Biochemist: The target is ribonuclease VapC3 from Methanocaldococcus: MDAVIDTSVIIEIFRGNKDTLYQICDYNCKITSITVFELYCGNLKENEMIMIDSLPKLNFDDKSSKIAGNIFKKLKKEGKIPSVKDLLIASIFY

The starting design is a nanobody: DVQLQESGGGLVQAGGSLRLSCAASGSISDNFVLGWWRQAPGKEREFVARIILFSSTQLADSVKGRFTISIDSAENTLALQMNRLKPEDTAVYYCFAVFTDTYWGQGTQVTVSS

Structure prediction before any mutation:
Amino acid sequence: MDAVIDTSVIIEIFRGNKDTLYQICDYNCKITSITVFELYCGNLKENEMIMIDSLPKLNFDDKSSKIAGNIFKKLKKEGKIPSVKDLLIASIFY
Amino acid sequence: DVQLQESGGGLVQAGGSLRLSCAASGSISDNFVLGWWRQAPGKEREFVARIILFSSTQLADSVKGRFTISIDSAENTLALQMNRLKPEDTAVYYCFAVFTDTYWGQGTQVTVSS
Repeated sequence: MDAVIDTSVIIEIFRGNKDTLYQICDYNCKITSITVFELYCGNLKENEMIMIDSLPKLNFDDKSSKIAGNIFKKLKKEGKIPSVKDLLIASIFY
Repeated sequence: DVQLQESGGGLVQAGGSLRLSCAASGSISDNFVLGWWRQAPGKEREFVARIILFSSTQLADSVKGRFTISIDSAENTLALQMNRLKPEDTAVYYCFAVFTDTYWGQGTQVTVSS
């Protein structure tokens, strides 16, 4: 079963939280390239970089970019302004 | 701290098979990544295979279809089954484990003769 794990889950893993480790091991865990960006904004240790590198990636790419732009225009017409981060992540799965 | 010890290396003719084993002093289930790297003389270390979160496996393109990585929880060991070995597989093979730190074994020599 596939699951996308977010920044907060990864940070709990970095802290050595074994309960979180055991909880996510039942899934084929993936991470978005947006979450990789968020993590690399901090100071990462070698083991943390290895763990990030090992996870399969869901990339924000040319297709995701176009989807995100179209969703932004639709929401703007409806008077809704989404968080840019949430929009970019959502467009990966569209 | 995790201590890792590799075994099962040796000399084998091309086309043959070897099974490497990696014994761990701590619970092997307490690691986010478990795997194997190798280093041939005069080359940089090269990724071979890893298991992520005890289930998902990844293999280097050069060994896909020939190598299989597995965990034996009862024996607390990580294994690398190497089939259809080629001379270019000749290297020292290192076990590694990653969670709150990165741990490496001492390495085991695999030599594949033509």

Structural biologist: All the structures and binding effects here are computed predictions, not measurements.

Biochemist: Numbering sequentially along each chain, the first round is I52V in the nanobody's CDR2. What does the isoleucine touch?

Structural biologist: It rests against target S54. The mutation is predicted to be beneficial, so this becomes the working design. Valine keeps that contact with one carbon fewer. Perhaps it fits the space more comfortably, but the contacts don't show why.

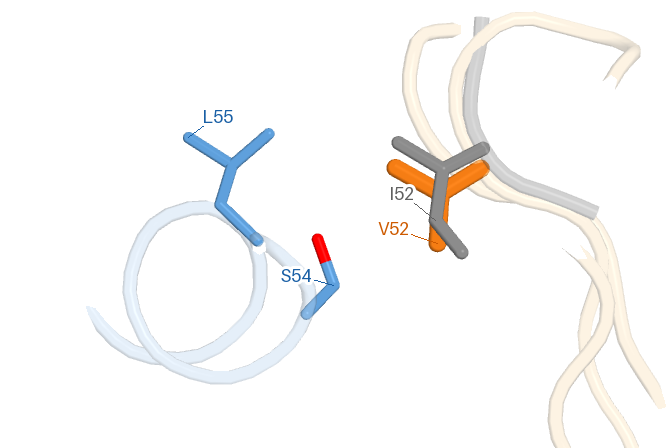
I52V beside target S54 and L55, with the old side chain gray, the new one orange and target residues blue. Only one of the repeated predictions is pictured each time, with dashes for its possible hydrogen bonds; only those that persist from model to model count as bonds in the text.

Biochemist: What about N31F/L53F?

Structural biologist: N31 in CDR1 only grazes target L21, while L53 in CDR2 nestles against target I24, C25 and C29. Predicted affinity falls sharply. F31 finds no stable partner, F53 shifts to target L21, Y22 and C25, and the binder's F54 loses target C25. The new ring at 53 may be too bulky, though either mutation could be responsible.

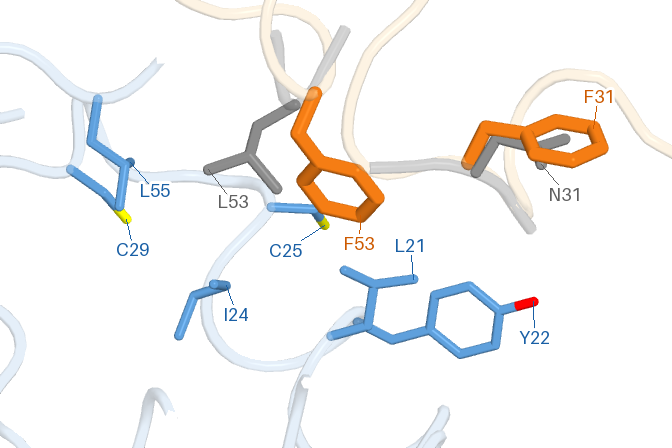
N31F/L53F with target L21, Y22, I24, C25 and C29.

Biochemist: And V33P/S55G?

Structural biologist: V33 in CDR1 lies against target M51, and S55 in CDR2 brushes target Y27 and N28. The pair ranks far lower, with no reliable placement of the nanobody. Proline restricts the backbone and glycine loosens it, so either might disturb its loop.

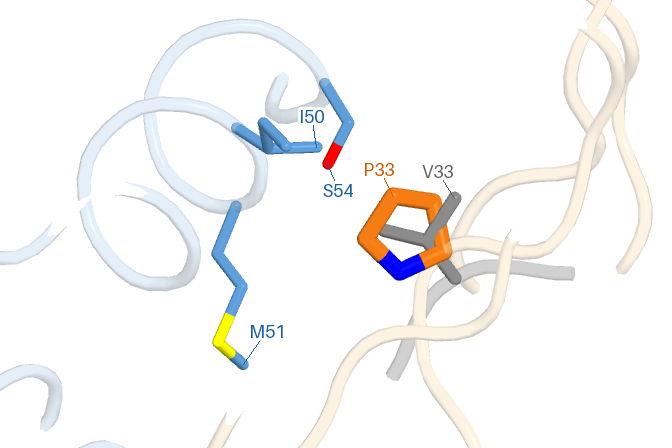
V33P near target I50, M51 and S54.

Biochemist: Next comes F32L/D101G. Where do those sit?

Structural biologist: F32 in CDR1 covers a hydrophobic patch formed by target I13, L21, M51 and L55. D101 in CDR3 skims target N47. These mutations are expected to reduce affinity. L32 no longer reaches I13, while G101 remains marginal. The binder's V52 and L53 pick up target L55, but that apparently doesn't compensate. I suspect the missing ring, although it isn't changed alone.

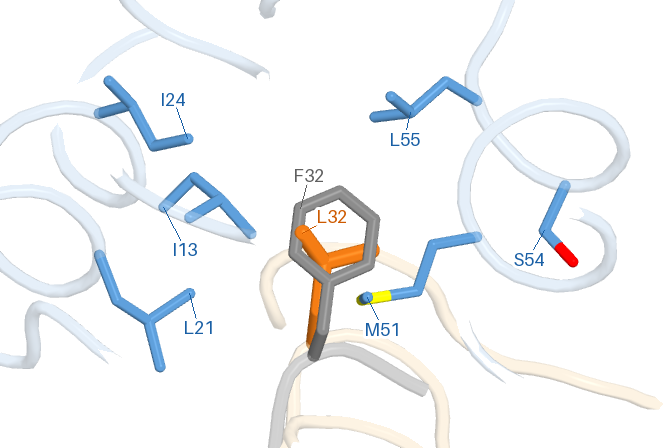
F32L among target I13, L21, M51 and L55.

Biochemist: How does R50L/F99T fare?

Structural biologist: R50 in CDR2 leans on target S54. F99 in CDR3 packs against target I13, G16 and L21, and its backbone hydrogen-bonds to target N47. The variant is predicted to diminish binding severely, and its pose is too uncertain to read. Small, polar threonine is probably a poor substitute on that nonpolar surface, but R50L may contribute.

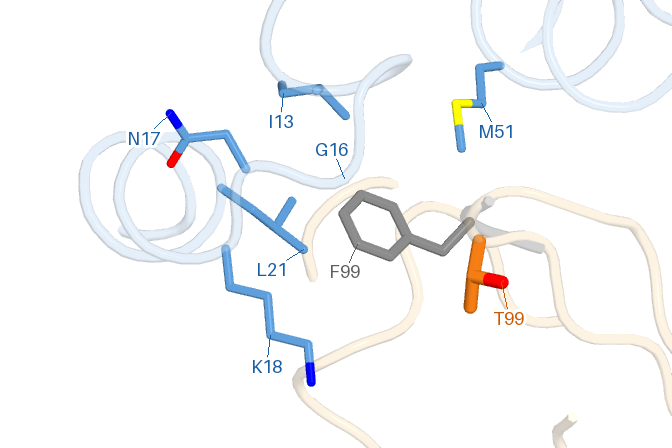
F99T near target I13, G16 and L21.

Biochemist: V98L/F99S changes the same phenylalanine along with its neighbor.

Structural biologist: V98 sits against target N47, I50 and M51, beside the patch F99 covers. This design also ranks far lower and has no convincing docked arrangement. Losing F99 is common to both rounds, which points toward the ring without clearing L98.

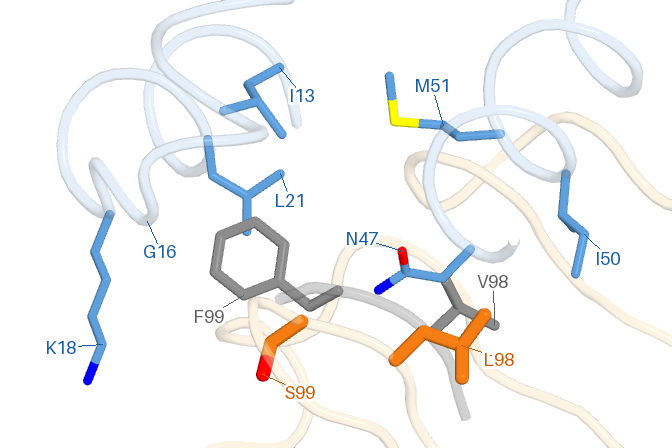
V98L/F99S with target I13, G16, L21, N47, I50 and M51.

Biochemist: What happens with S55D/D101G?

Structural biologist: Both residues are peripheral, S55 near target Y27 and N28, and D101 near target N47. The combination is predicted to be neutral, and the working design stays as it is. Both replacements make only glancing contact. The binder's R50 gains a salt bridge to target D53, while its T100 loses a backbone hydrogen bond to N47, so those effects may cancel. Seeing D101G tolerated here adds to the suspicion on F32L earlier.

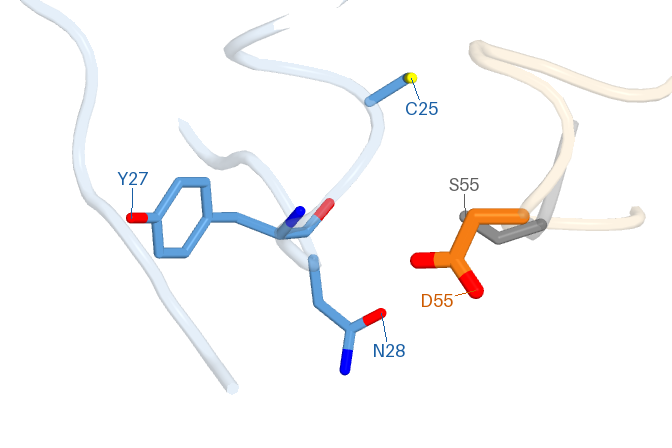
S55D beside target C25, Y27 and N28.

Biochemist: Then there is S29F/R50H.

Structural biologist: S29 in CDR1 hardly meets target L21 and Y22, and R50 lies on target S54. Predicted affinity rises, and both mutations join I52V in the working design. F29 is still at the fringe, and H50 keeps S54. Elsewhere, the binder's S56 gains target P56, its L53 loses target C25, and its Q58 loses a hydrogen bond to the backbone of target S54. That mixed exchange doesn't explain the gain, and neither mutation can take sole credit.

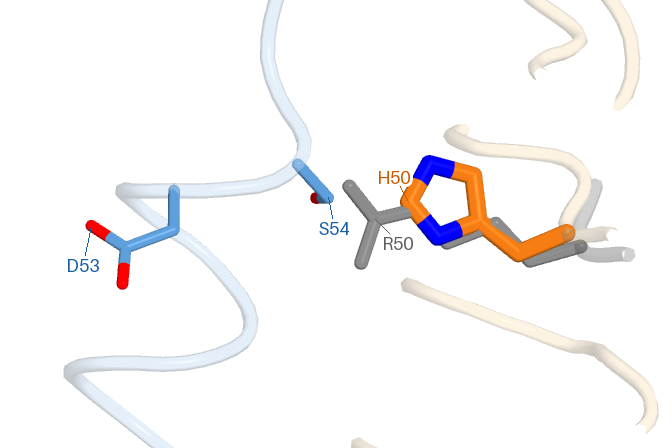
R50H near target D53 and S54.

Biochemist: Now V52I/S55D, which restores the original isoleucine?

Structural biologist: In this background V52 touches both S54 and L55 of the target, while S55 still skirts target Y27 and N28. The result ranks much lower. I52 keeps only S54, D55 has no lasting contact, and the binder's S56 loses target P56, although its L53 regains target C25. This fits the earlier preference for valine, but aspartate could also be less welcome in the altered loop.

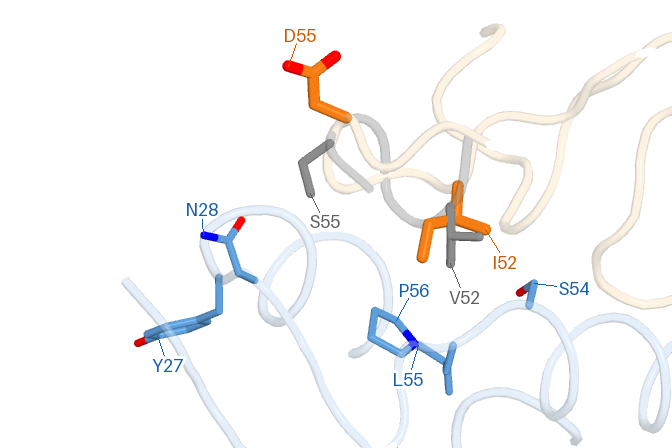
V52I/S55D with target Y27, N28, S54, L55 and P56.

Biochemist: What do you see for F32G/F54S?

Structural biologist: F32 spans target I13, L21, M51 and L55, and F54 in CDR2 rests on target C25. Replacing both is predicted to be strongly deleterious. G32 has only faint contact with L21 and M51, and S54 on the binder scarcely reaches C25. The binder's L53 gains target L55, and its S55 hydrogen-bonds to the backbone of target Y27, but those probably cannot replace so much buried nonpolar surface.

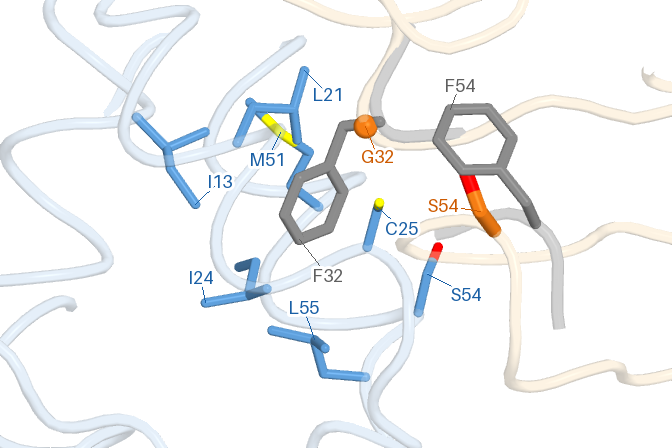
F32G/F54S with target I13, L21, C25, M51 and L55.

Biochemist: And L53V/V98H?

Structural biologist: L53 currently meets target I24 and C29, and V98 meets target N47, I50 and M51. Predicted affinity falls steeply, and no trustworthy pose emerges. Valine shortens the reach at 53, while histidine puts a polar ring against largely nonpolar neighbors. Either could be costly.

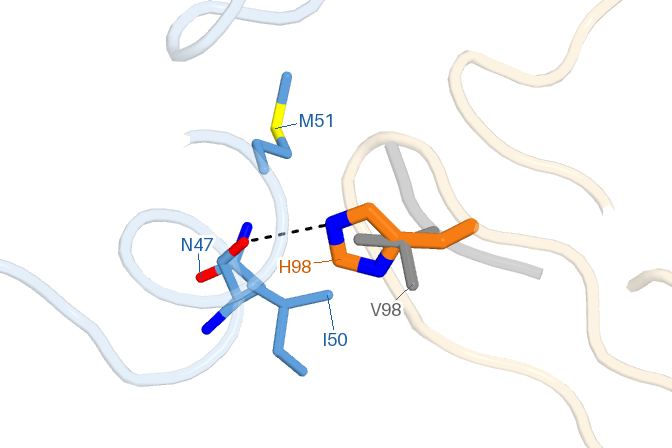
V98H near target N47, I50 and M51.

Biochemist: What does L53F do by itself?

Structural biologist: It replaces that same leucine against target I24 and C29, and it ranks far lower. The ring keeps both partners and adds target L21 and C25, so touching more residues doesn't guarantee a better prediction. I infer that the site suits leucine's size and flexibility better than a broad, rigid ring.

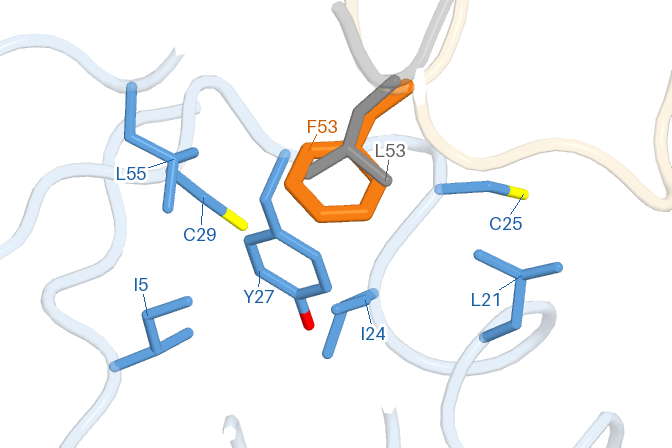
L53F among target L21, I24, C25 and C29.

Biochemist: How about V52P/F54L, on either side of that leucine?

Structural biologist: V52 contacts target S54 and L55, and F54 contacts target C25. The pair is expected to reduce affinity greatly. P52 keeps only S54, and the loop's contacts rearrange. L54 spreads over target L21, I24, C25 and C29, and both it and the binder's S55 hydrogen-bond to the backbone of C29. Meanwhile L53 trades I24 and C29 for L21 and C25, and the binder's V33 loses target M51. Proline may be reshaping the loop and pulling L53 from its site, though F54L could share the blame.

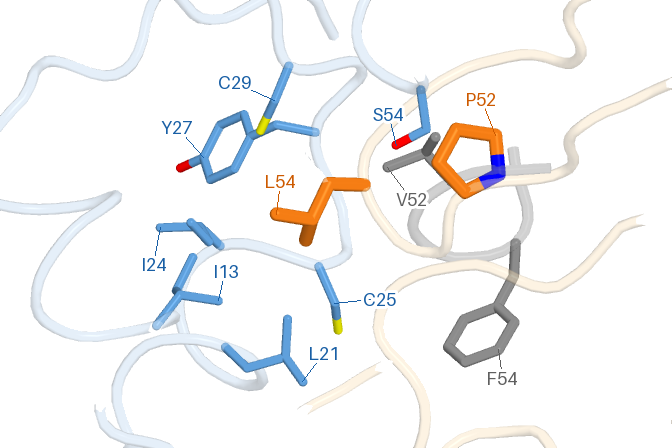
V52P/F54L, with the old binder overlaid on the new pose, near target L21, I24, C25, C29 and S54.

Biochemist: What about F99G alone?

Structural biologist: That removes the ring lying on target I13, G16 and L21, at a position whose backbone bonds to target N47. It is predicted to diminish binding drastically, leaving the complex without a dependable pose. This isolates position 99 and agrees with the threonine and serine variants. The ring probably anchors CDR3, and glycine may loosen the loop as well.

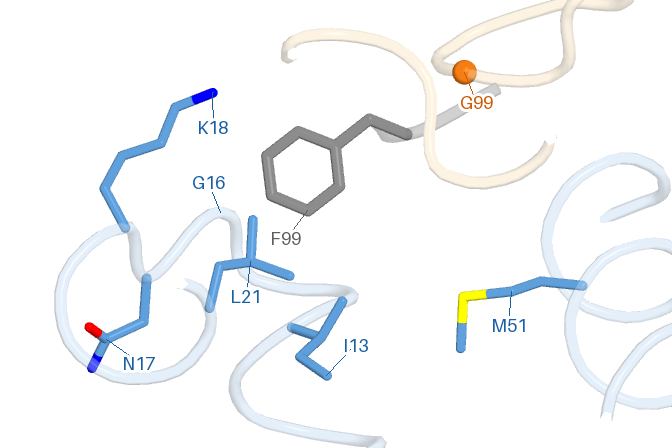
F99G near target I13, G16 and L21.

Biochemist: Next is F32A/T100D.

Structural biologist: F32 fills the patch of target I13, L21, M51 and L55, and T100 in CDR3 makes a backbone hydrogen bond to target N47. The variant ranks far lower, and its binding mode is unresolved. Every smaller residue at 32 has accompanied a predicted loss, suggesting that the patch needs a large side chain. Each came with another mutation, though, and here the added charge may matter.

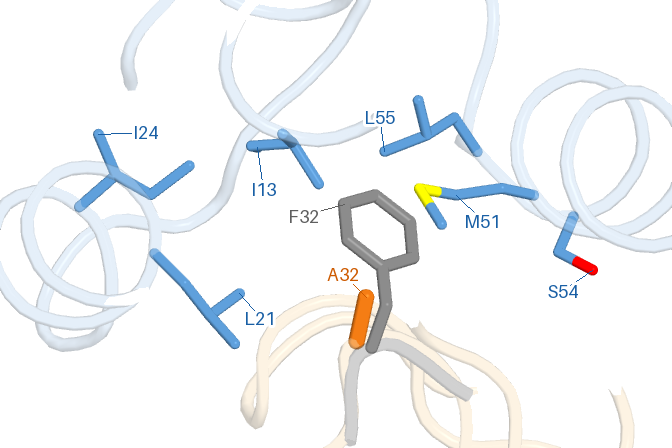
F32A among target I13, L21, M51 and L55.

Biochemist: And F29Y/F54W?

Structural biologist: F29 lightly touches target L21 and Y22, and F54 lies on target C25. Predicted affinity is essentially unchanged, so we keep both phenylalanines. Y29 stays peripheral, while W54 holds C25 and adds target Y22. These positions seem open enough to accept larger aromatics without profiting from them.

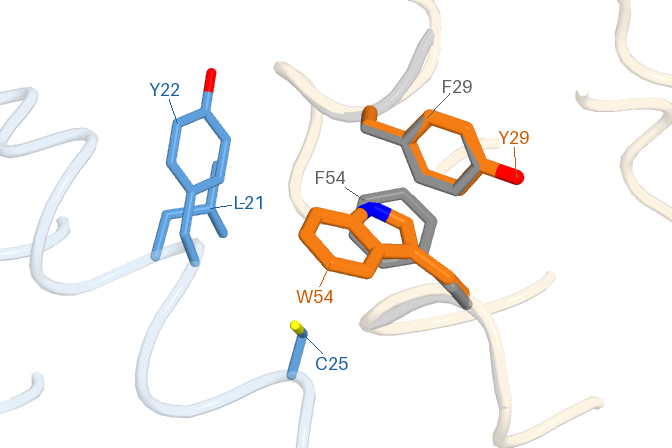
F29Y/F54W beside target L21, Y22 and C25.

Biochemist: What comes of L53F/T100I?

Structural biologist: L53 sits on target I24 and C29, and T100 bonds through its backbone to target N47. Together the mutations are predicted to be highly deleterious, with no clear docking geometry. L53F already ranks far lower alone, so we learn little about isoleucine at 100.

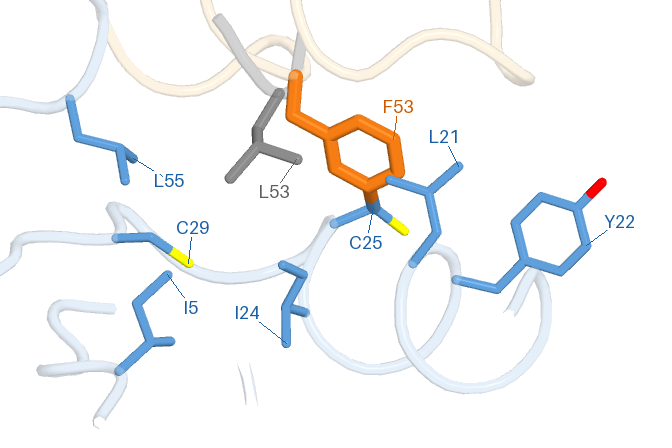
L53F near target L21, I24, C25 and C29.

Biochemist: What is at stake with D30Q?

Structural biologist: D30 in CDR1 packs against target K18, forms a salt bridge with it, and hydrogen-bonds to target Y22. The mutation is expected to reduce affinity. Q30 merely brushes K18, Y22 and nearby L21. A neutral amide cannot form the salt bridge, and the longer side chain may be poorly placed for the hydrogen bond.

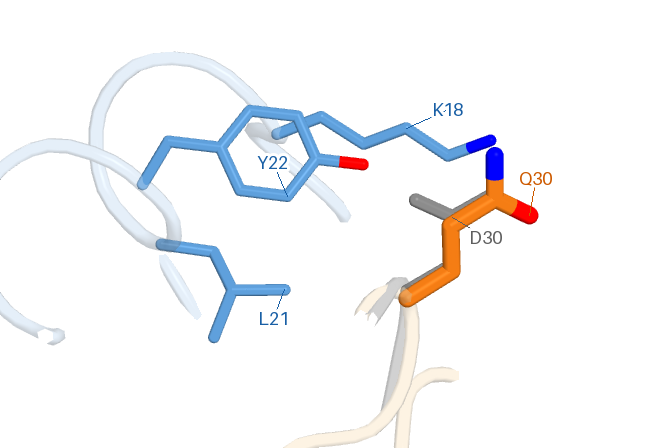
D30Q beside target K18, L21 and Y22.

Biochemist: And S55N/S56N in CDR2?

Structural biologist: S55 has only slight contact with target Y27 and N28, and S56 rests on target P56. The pair is predicted to boost binding and is carried forward. N55 hydrogen-bonds to the backbone of target C25 and Y27, while N56 eases away from P56. The binder's L53 regains target C25, its Q58 again bonds to the backbone of target S54, and its F96 gains target I50, although H50 leaves S54. Asparagine's amide can donate hydrogen bonds to backbone carbonyls, which aspartate normally cannot. That is a plausible reason, but N55 isn't separated from N56.

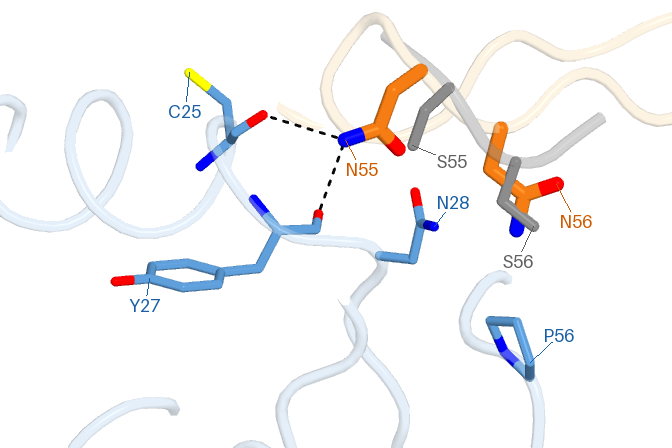
S55N/S56N with target C25, Y27, N28 and P56.

Biochemist: Which design is best overall?

Structural biologist: That one, carrying S29F/R50H/I52V/S55N/S56N. It ranks far higher than the start, and its interface is confidently predicted.

Its sequence is: DVQLQESGGGLVQAGGSLRLSCAASGSIFDNFVLGWWRQAPGKEREFVAHIVLFNNTQLADSVKGRFTISIDSAENTLALQMNRLKPEDTAVYYCFAVFTDTYWGQGTQVTVSS

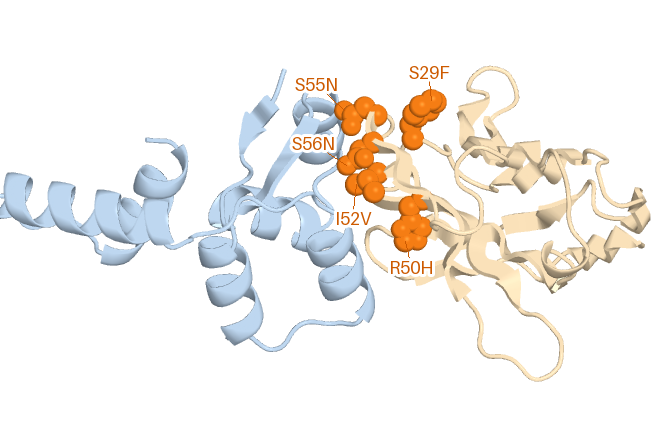
The final complex, with the target pale blue, the binder pale orange and side chains that differ from the start as orange spheres.

Biochemist: So what does this target want from a binder?

Structural biologist: The predictions favor a hydrophobic core of well-matched shapes. On the binder, F99 covers target I13, G16 and L21, F32 covers target I13, L21, M51 and L55, and L53 fits against target I24, C25 and C29. Single mutations support F99 and L53, while the case for F32 rests on pairs. Valine is preferred to isoleucine at 52. The binder's V33 and V98 against target M51, and an aromatic at 54 against target C25, also look worth keeping, on less direct evidence.

Around that core, the predictions favor well-placed polar groups: the binder's acidic D30 facing target K18 and Y22, its N55 and Q58 bonding to the target's backbone, and the backbone at 99 and 100 meeting target N47. They argue against shrinking 32 or 99, putting phenylalanine at 53, removing the charge at 30 and, more tentatively, placing proline at 33 or 52.